The binder covers a largely helical surface of the DprA winged helix domain-containing protein from a Planctomycetota bacterium. This surface runs from a hydrophobic patch bordered by arginines, across a helix bearing a tryptophan, to an acidic stretch of strand and loop.

Target sequence: MATNLLALVERIRIALEETGTLSHAELHALVGDGEPPSHLDQALRFLHGREAILIDASDQSVHLRAHVTNSVLEALRYGPVSLDALAAKTPVSIAMVCDVLGWLEREGRIRIDPDDVVSM

Starting minibinder, 89 residues: MEEKSMSKKETRKYLLRMLRMMKQGVRTIFDLPEFLIQLIKEQAEEEEEEEEEREAYMKMIKEVIQDIFKAAERLYNIIKDLFRFIRRQ

Modelled complex:
């Protein structure tokens, strides 16, 4: 039985909302036995293009944007934090932190000064 | 409105930020149409759908198209801001 691509997207979304992150192996395990091998890539392109997820290039793990965003905002709760300190306080790569900061700055929720100090 | 006068460090930071945001927007603009193409191909190969499944399909397509439009608008604004900045130099 062919599995609907939308169903895979939903399975990934549900799993990410429960854990915040999925390893490459966990993602592969969500692909049904009868599904085309390209379905995982297509589903991740959708979620990534909608800016719902972040993908760690080093290990291909996938992280829910909301989860990383909440970690970043929590780290900023009590005042300005340098970019390096912020990256050290979050469970994701500095590249992913920078992506989240870009979105937050785009939304007007944070400021980043020229010395890389981040504040709400 | 952003400040008109910036230090060398501020200029470098601004350019890197703008380029990063361009990368994010390009990512959306390319990935979402590819997803839509694959989705439509698979739907066209299925002969029978429940009305509820069809409505969910169309809702998702509509939302994806809206996301593409928003990303294109943001990218246009980033390019416009970069062009304005360069002319000011």
């Amino acid at each position: 039985m062919a599995t609907n691509l939308l169903a895979l997207v939903e399975r990934i979304r549900i799993a990410l909302e429960e854990t915040g992150t999925l390893s490459h192996a966990e993602l592969h395990a969500l692909v049904g036995d009868g599904e085309p091998p390209s379905h995982l890539d297509q589903a991740l392109r959708f979620l990534h293009g909608r800016e719902a997820i972040l993908i760690d290039a080093s290990d291909q793990s996938v992280h829910l944007r909301a989860h990383v965003t909440n970690s970043v905002l929590e780290a900023l709760r009590y005042g300005p934090v340098s970019l390096d300190a912020l990256a050290a306080k979050t469970p994701v790569s500095i590249a992913m932190v920078c992506d989240v900061l870009g979105w937050l700055e785009r939304e007007g929720r944070i400021r980043i000064d020229p010395d890389d100090v981040v504040s709400m | 409105m952003e400040e008109k006068s910036m230090s060398k460090k501020e200029t470098r930071k601004y350019l890197l930020r703008m380029l990063r945001m361009m990368k994010q927007g390009v990512r959306t603009i390319f990935d979402l149409p590819e997803f839509l193409i694959q989705l439509i191909k698979e739907q066209a190969e299925e002969e029978e759908e429940e009305e509820e499944e069809r409505e969910a399909y169309m809702k998702m397509i509509k939302e994806v198209i809206q996301d593409i439009f928003k990303a294109a608008e943001r990218l246009y604004n980033i390019i416009k801001d970069l062009f304005r900045f360069i002319r000011r130099q």

All structures and binding outcomes here are computed predictions, and none has been measured.

The binder's first helix places Leu32, Phe35 and Leu39 on the patch formed by target Leu5, Leu6, Val9 and Phe46. Its second helix adds Met60 and Val64 there, and pairs Glu63 and Asp67 with target Arg50. Each candidate is made from the parent, the best design so far, and compared with it. Mutations are always in the binder, in its first helix unless stated otherwise.

## Candidate 1

Problem: What do Q24M and R27W do to predicted binding?

Solution: They impair it. In the parent, binder Gln24 hydrogen-bonds to the backbone of target Asp99, and binder Arg27 forms a salt bridge with the same aspartate. The candidate cannot be placed reliably, but hydrophobic replacements plausibly forfeit these polar links.

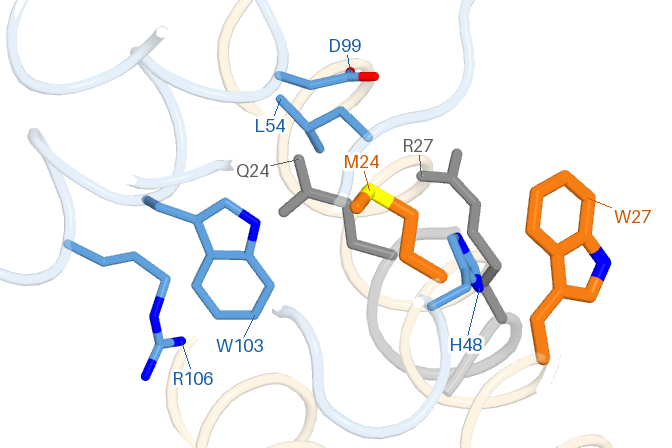
Q24M and R27W, with old side chains gray, new ones orange, and target residues including His48, Asp99 and Trp103 blue. These views use one predicted model apiece and draw its polar contacts as dashes; the text counts only contacts that most of the models share.

## Candidate 2

Problem: Is predicted binding better after Q24M and E42F, or not?

Solution: It is far worse, and no dependable complex emerges. Binder Gln24 and Glu42 hydrogen-bond to target Asp99 and His39, respectively, so losing either polar group may contribute.

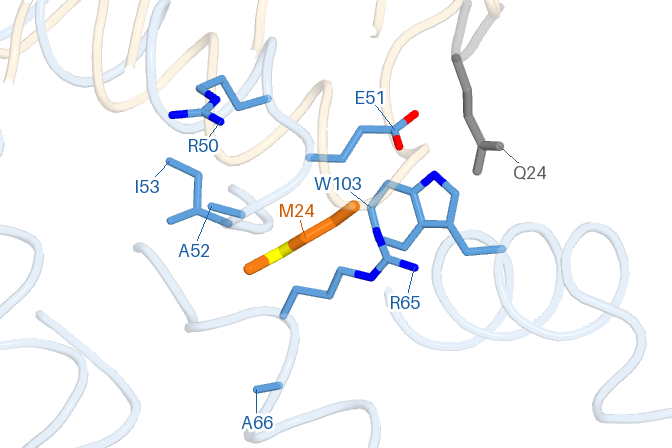
Q24M laid onto the parent's pose, with target Arg50, Glu51 and Trp103.

## Candidate 3

Problem: Would Q38M, E42R and R74Y hurt the binder's grip?

Solution: Yes, they are predicted to weaken it. Binder Gln38 and Glu42 hydrogen-bond to target Gln42 and His39 in the parent. Disturbing these bonds may outweigh any relief from removing the second helix's Arg74 from beside target Arg106, though the new contacts are uncertain.

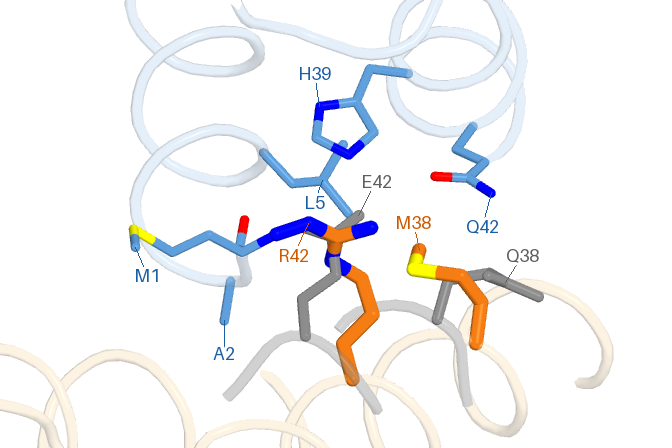
E42R and Q38M with target Leu5, His39 and Gln42.

## Candidate 4

Problem: Up, down or flat: where do L32F and R74Q take predicted binding?

Solution: Up. Binder Phe32 rests against target Phe46, Gly49 and Arg50 as the leucine does, but offers a broader, aromatic surface. In the second helix, Gln74 makes no lasting contact and removes a positive charge near target Arg106. Better packing, less repulsion or both may explain the gain.

Elsewhere, binder Gln24 and Gln38 gain hydrogen bonds to target Gly49 and His39, while binder Lys13 and Arg17 lose their salt bridges. Both mutations pass into the new parent.

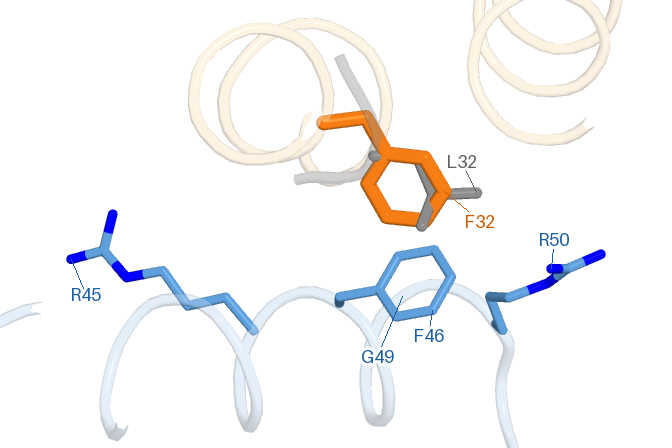
L32F with target Arg45, Phe46, Gly49 and Arg50.

## Candidate 5

Problem: Do R20K, L39Y and E63M weaken or strengthen the modelled grip?

Solution: They weaken it greatly, leaving the binder's position unresolved. Methionine cannot keep the salt bridge from the second helix's Glu63 to target Arg50, a likely cost. Binder Leu39 only grazes target Leu6 and binder Arg20 has no stable partner, but their mutations may also matter.

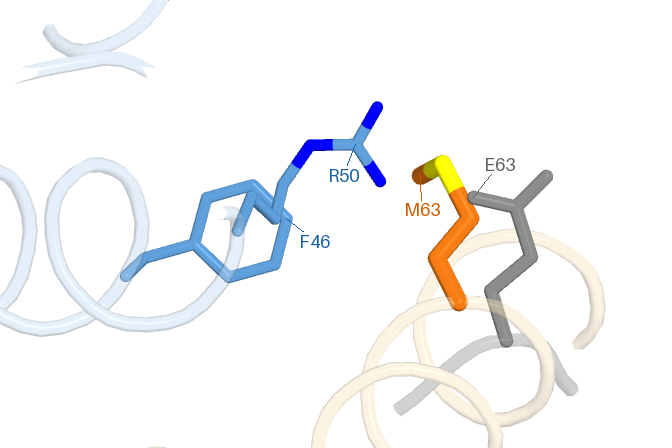
E63M with target Phe46 and Arg50.

## Candidate 6

Problem: What effect do F32L, F35Y and L39G have on predicted binding?

Solution: They impair it severely. All three alter residues facing the hydrophobic patch. With no trustworthy structure, the causes are inferred: position 32 loses its ring, Tyr35 brings a hydroxyl toward target Leu5, Val9 and Phe46, and glycine may loosen the binder's helix.

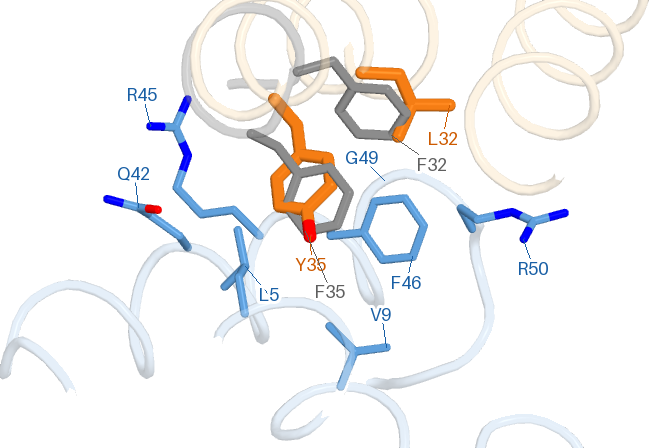
F35Y and F32L with target Leu5, Val9, Phe46 and Gly49.

## Candidate 7

Problem: Is binding expected to be better after Q38F and Y57N?

Solution: No, it is much worse in the prediction. In the parent, binder Gln38 touches target Leu5 and hydrogen-bonds to His39, while the second helix's Tyr57 touches target Leu6 and hydrogen-bonds to Asn4. Phenylalanine cannot supply the glutamine's bond, but the candidate's placement is unclear and neither mutation is tested alone.

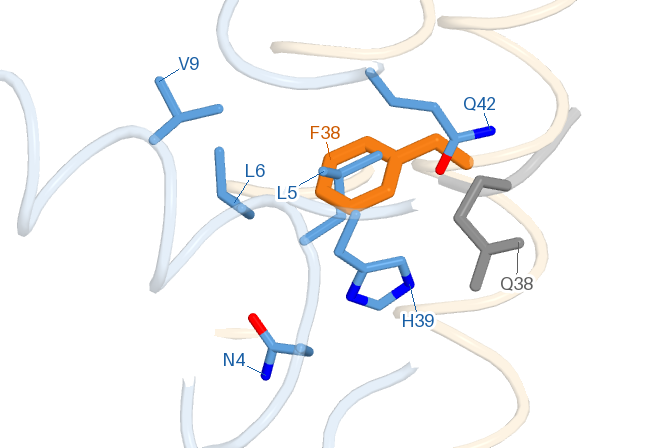
Q38F laid onto the parent's pose, with target Leu5, His39 and Gln42.

## Candidate 8

Problem: Would K9R and R27V hurt the binder's hold on the target?

Solution: Yes, predicted binding falls sharply, with no convincing arrangement of the pair. Binder Lys9 hydrogen-bonds to the backbone of target Pro114, and binder Arg27 to target His48. K9R keeps the charge, whereas valine is short, nonpolar and poorly suited to helices, which may make it the costlier change.

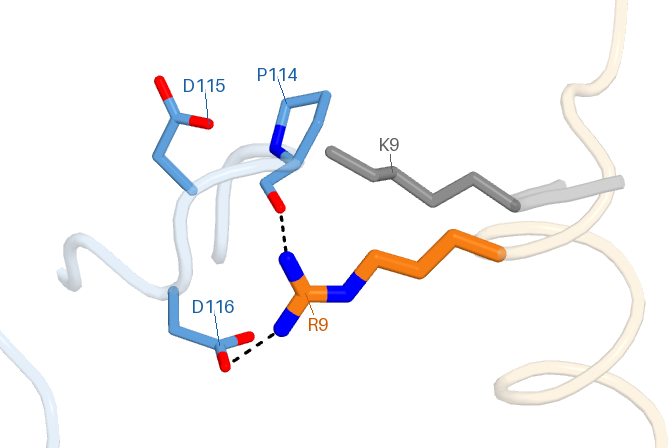
K9R with target Pro114, Asp115 and Asp116.

## Candidate 9

Problem: Does computed binding go up, go down or stay flat with K13I and L39S?

Solution: Down, a long way. Binder Lys13 only brushes target Asp113 and Pro114, as binder Leu39 does target Leu6, and the candidate has no reliable placement. Such light contacts do not explain so large a loss.

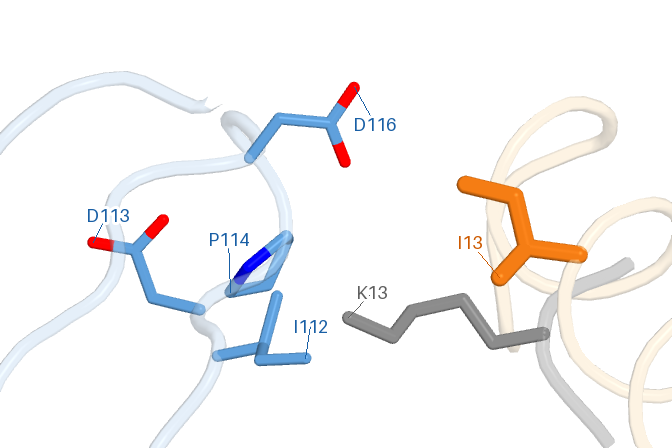
K13I with target Ile112, Asp113, Pro114 and Asp116.

## Candidate 10

Problem: Do R17W, T28N and Y57N weaken or strengthen the predicted grip?

Solution: They strengthen it. Binder Arg17 has no stable contact, whereas Trp17 lies against target Gly102, Trp103 and Arg106, where the glycine probably leaves room for a large ring. Binder Thr28 just reaches target Gly49, but Asn28 hydrogen-bonds to its backbone. In the second helix, Asn57 trades the tyrosine's contacts for packing against target Thr3.

Binder Lys13 and Arg20 also gain salt bridges to target Glu105 and Asp99, and binder Met21 meets target Trp103, although binder Gln24 loses its bond to Gly49. Y57N also appears in candidate 7, so its own effect is unclear. All three mutations carry forward.

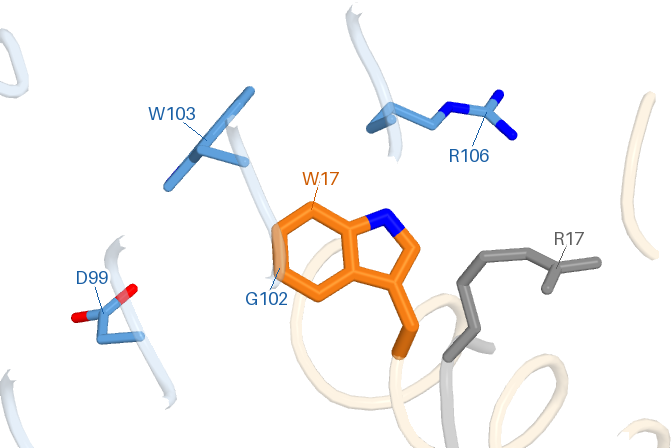
R17W with target Asp99, Gly102, Trp103 and Arg106.

## Candidate 11

Problem: What do Q24R and F35L do to modelled binding?

Solution: They impair it heavily, and the complex becomes uncertain. Binder Phe35 nestles among target Leu5, Val9 and Phe46, a space that leucine may underfill. Binder Gln24 only skims target His48 and Gly49, though a longer, charged arginine could fit poorly there.

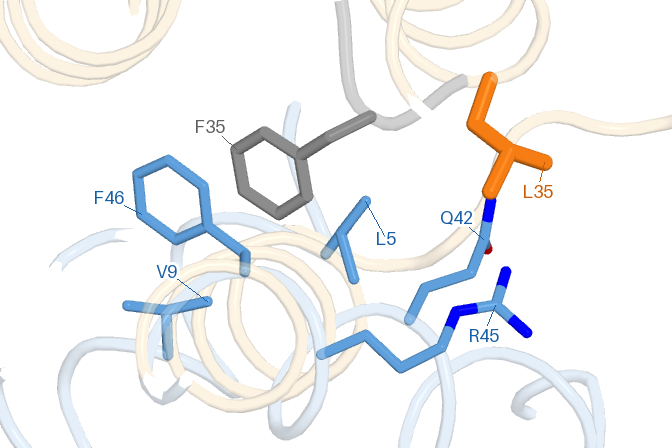
F35L laid onto the parent's pose, with target Leu5, Val9 and Phe46.

## Candidate 12

Problem: Is predicted binding better after W17M, D31E and Q38L, or not?

Solution: It is far worse. Binder Met17 keeps none of the tryptophan's packing, and binder Met21 shifts from target Trp103 to Arg106. Binder Leu38 touches target Leu5 and Gln42 but lacks the hydrogen bond to His39. Since binder Glu31 preserves the salt bridge to target Arg45, the lost ring seems a likelier cause, though it is not isolated.

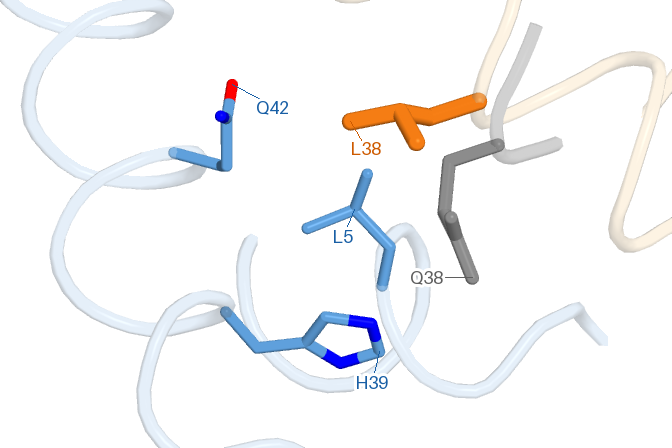
Q38L with target Leu5, His39 and Gln42.

## Candidate 13

Problem: Would N28S and E46D hurt the binder's grip?

Solution: Yes, it is predicted to be much weaker. Binder Asn28 bonds to the backbone of target Gly49, and binder Glu46, in a loop, leans on target Ala2. The shorter replacements may fail to reach, though their contacts cannot be assigned.

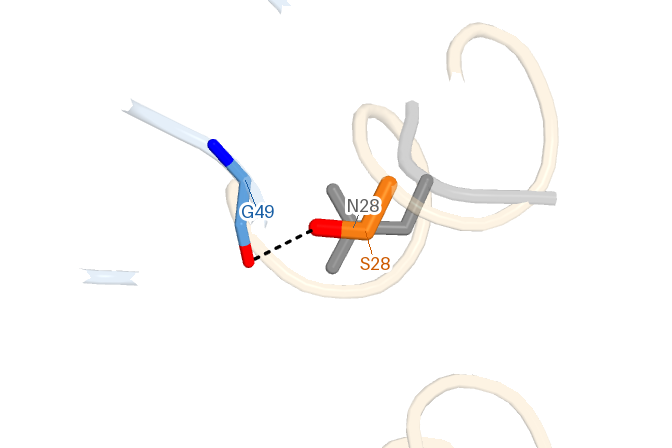
N28S with target Gly49.

## Candidate 14

Problem: Up, down or flat: how do Y14F and E46D move predicted binding?

Solution: Steeply down, with no clear bound position. Binder Tyr14 scarcely meets target Arg106, and the loop's Glu46 touches target Ala2, so the contacts explain little. E46D is shared with candidate 13, which makes it suspect without proving it responsible.

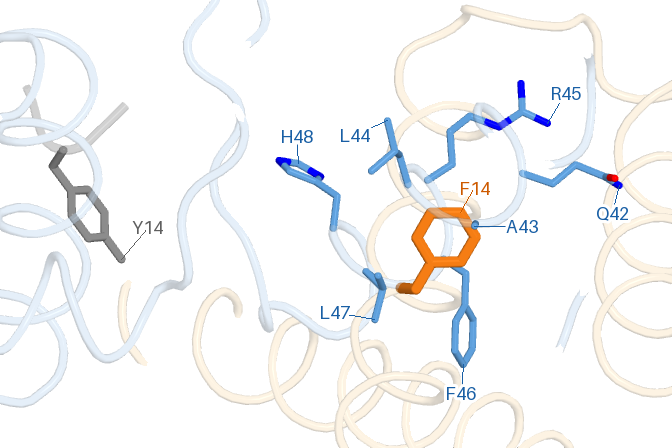
Y14F laid onto the parent's pose, with target Arg45, Phe46 and His48.

## Candidate 15

Problem: Do D31E and Q43M weaken or strengthen the computed grip?

Solution: They weaken it greatly, and the binder cannot be positioned with confidence. Binder Asp31 pairs with target Arg45, but glutamate does so too in candidate 12, and binder Gln43 has no persistent contact. The contacts leave this result unexplained.

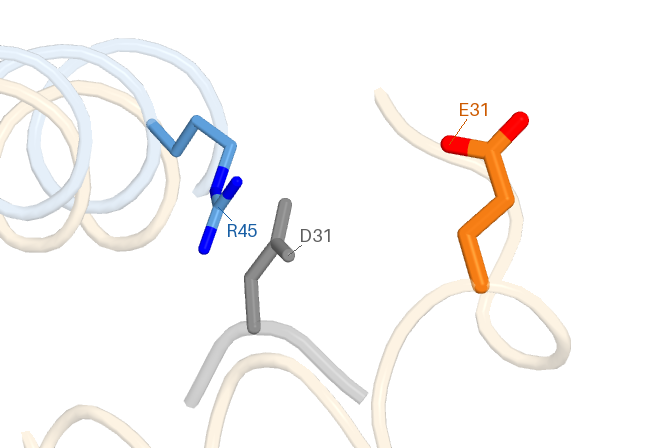
D31E laid onto the parent's pose, with target Arg45.

## Candidate 16

Problem: What happens to predicted binding with Q24K and E63R?

Solution: It is severely impaired. E63R replaces the second helix's acidic partner for target Arg50 with a like charge, and Q24K adds another positive charge near target His48 and Gly49. Repulsion is a reasonable inference, although no dependable structure shows it.

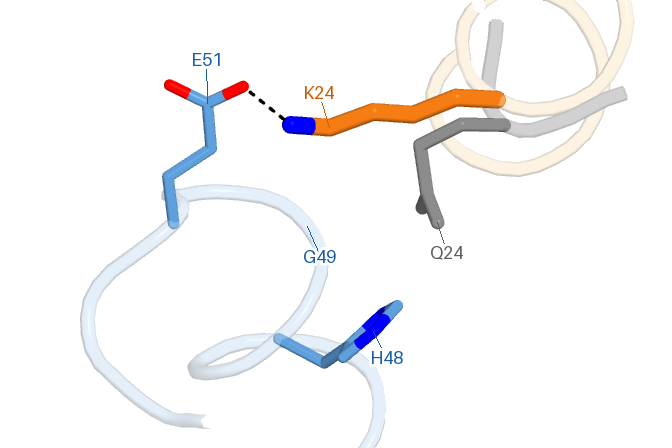
Q24K with target His48, Gly49 and Glu51.

## Candidate 17

Problem: Is modelled binding better after Y14W, E42R and D67Q?

Solution: No, it is far worse, and the new contacts are unresolved. Binder Glu42 hydrogen-bonds to target His39 and the backbone of Asn4 and Leu5, at a helix start that probably suits an acid better than arginine. D67Q removes the second helix's Asp67 salt bridge to target Arg50, while Y14W enlarges a residue that only grazes target Arg106.

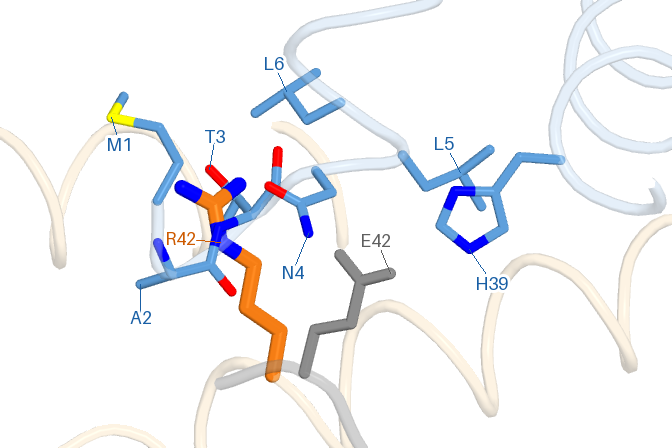
E42R laid onto the parent's pose, with target Asn4, Leu5 and His39.

## Candidate 18

Problem: Would K13R and E42D hurt the binder's grip?

Solution: No, they are predicted to improve it. Binder Arg13 keeps the lysine's salt bridge to target Glu105, adds one to Asp116, and both touches Ile112 and hydrogen-bonds to its backbone. Arginine's broad charged group can engage several partners at once.

Binder Asp42 retains packing with target Asn4 and the bond to the Leu5 backbone but drops the glutamate's other contacts, and binder Gln38 loses its bond to target His39. This suggests that Arg13 drives the gain, though neither mutation is tested alone. Both are kept.

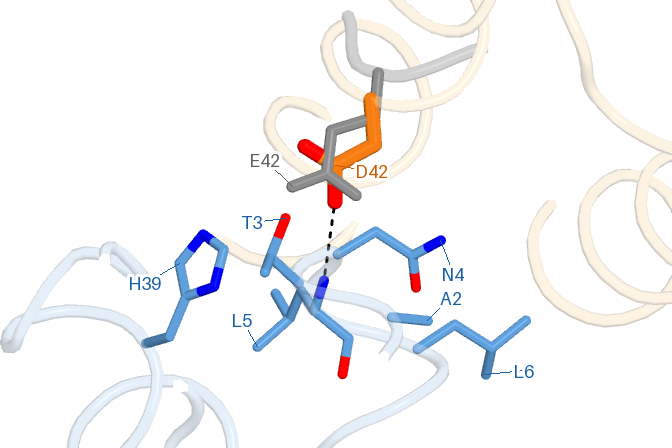
E42D with target Asn4, Leu5 and His39.

## The best design

Candidate 18 is the best overall, with predicted binding far better than the start and a confidently modelled interface. It carries K13R, R17W, T28N, L32F, E42D, Y57N and R74Q.

Final sequence: MEEKSMSKKETRRYLLWMLRMMKQGVRNIFDFPEFLIQLIKDQAEEEEEEEEEREANMKMIKEVIQDIFKAAEQLYNIIKDLFRFIRRQ

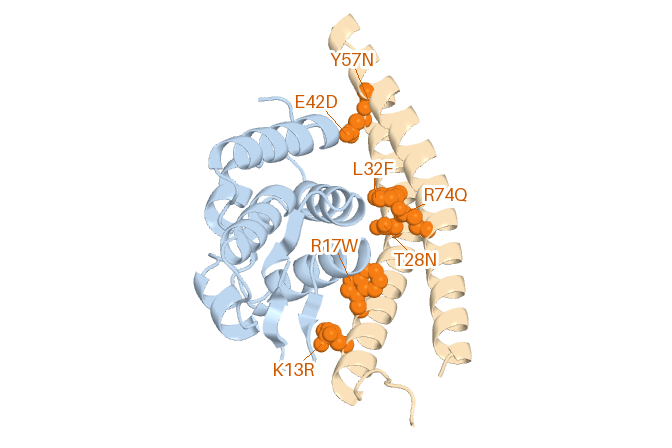
The final complex, with the target pale blue, the binder pale orange, and side chains that differ from the start as orange spheres.

## What this target wants

The predictions favor a hydrophobic center, with binder Phe32 and Phe35 around target Phe46, supported by binder Leu39, Met60 and Val64. They also favor a large aromatic at binder position 17, lying over target Gly102 and Trp103 alongside binder Met21.

Around this packing, they favor complementary charges: acids at binder positions 31 and 34 for target Arg45, acids at 63 and 67 for target Arg50, and arginine at 13 for target Glu105 and Asp116. Binder Asn28 and an acid at 42 supply hydrogen bonds to the target's backbone, and a neutral residue at 74 may avoid repulsion from target Arg106.

Candidates fare poorly in the predictions when they shrink the binder's rings at 17, 32 or 35, neutralize or reverse its acids at 42, 63 or 67, or put hydrophobic residues at 24, 27 or 38. Because every candidate combines mutations, these preferences are firmer as a pattern than at any single position.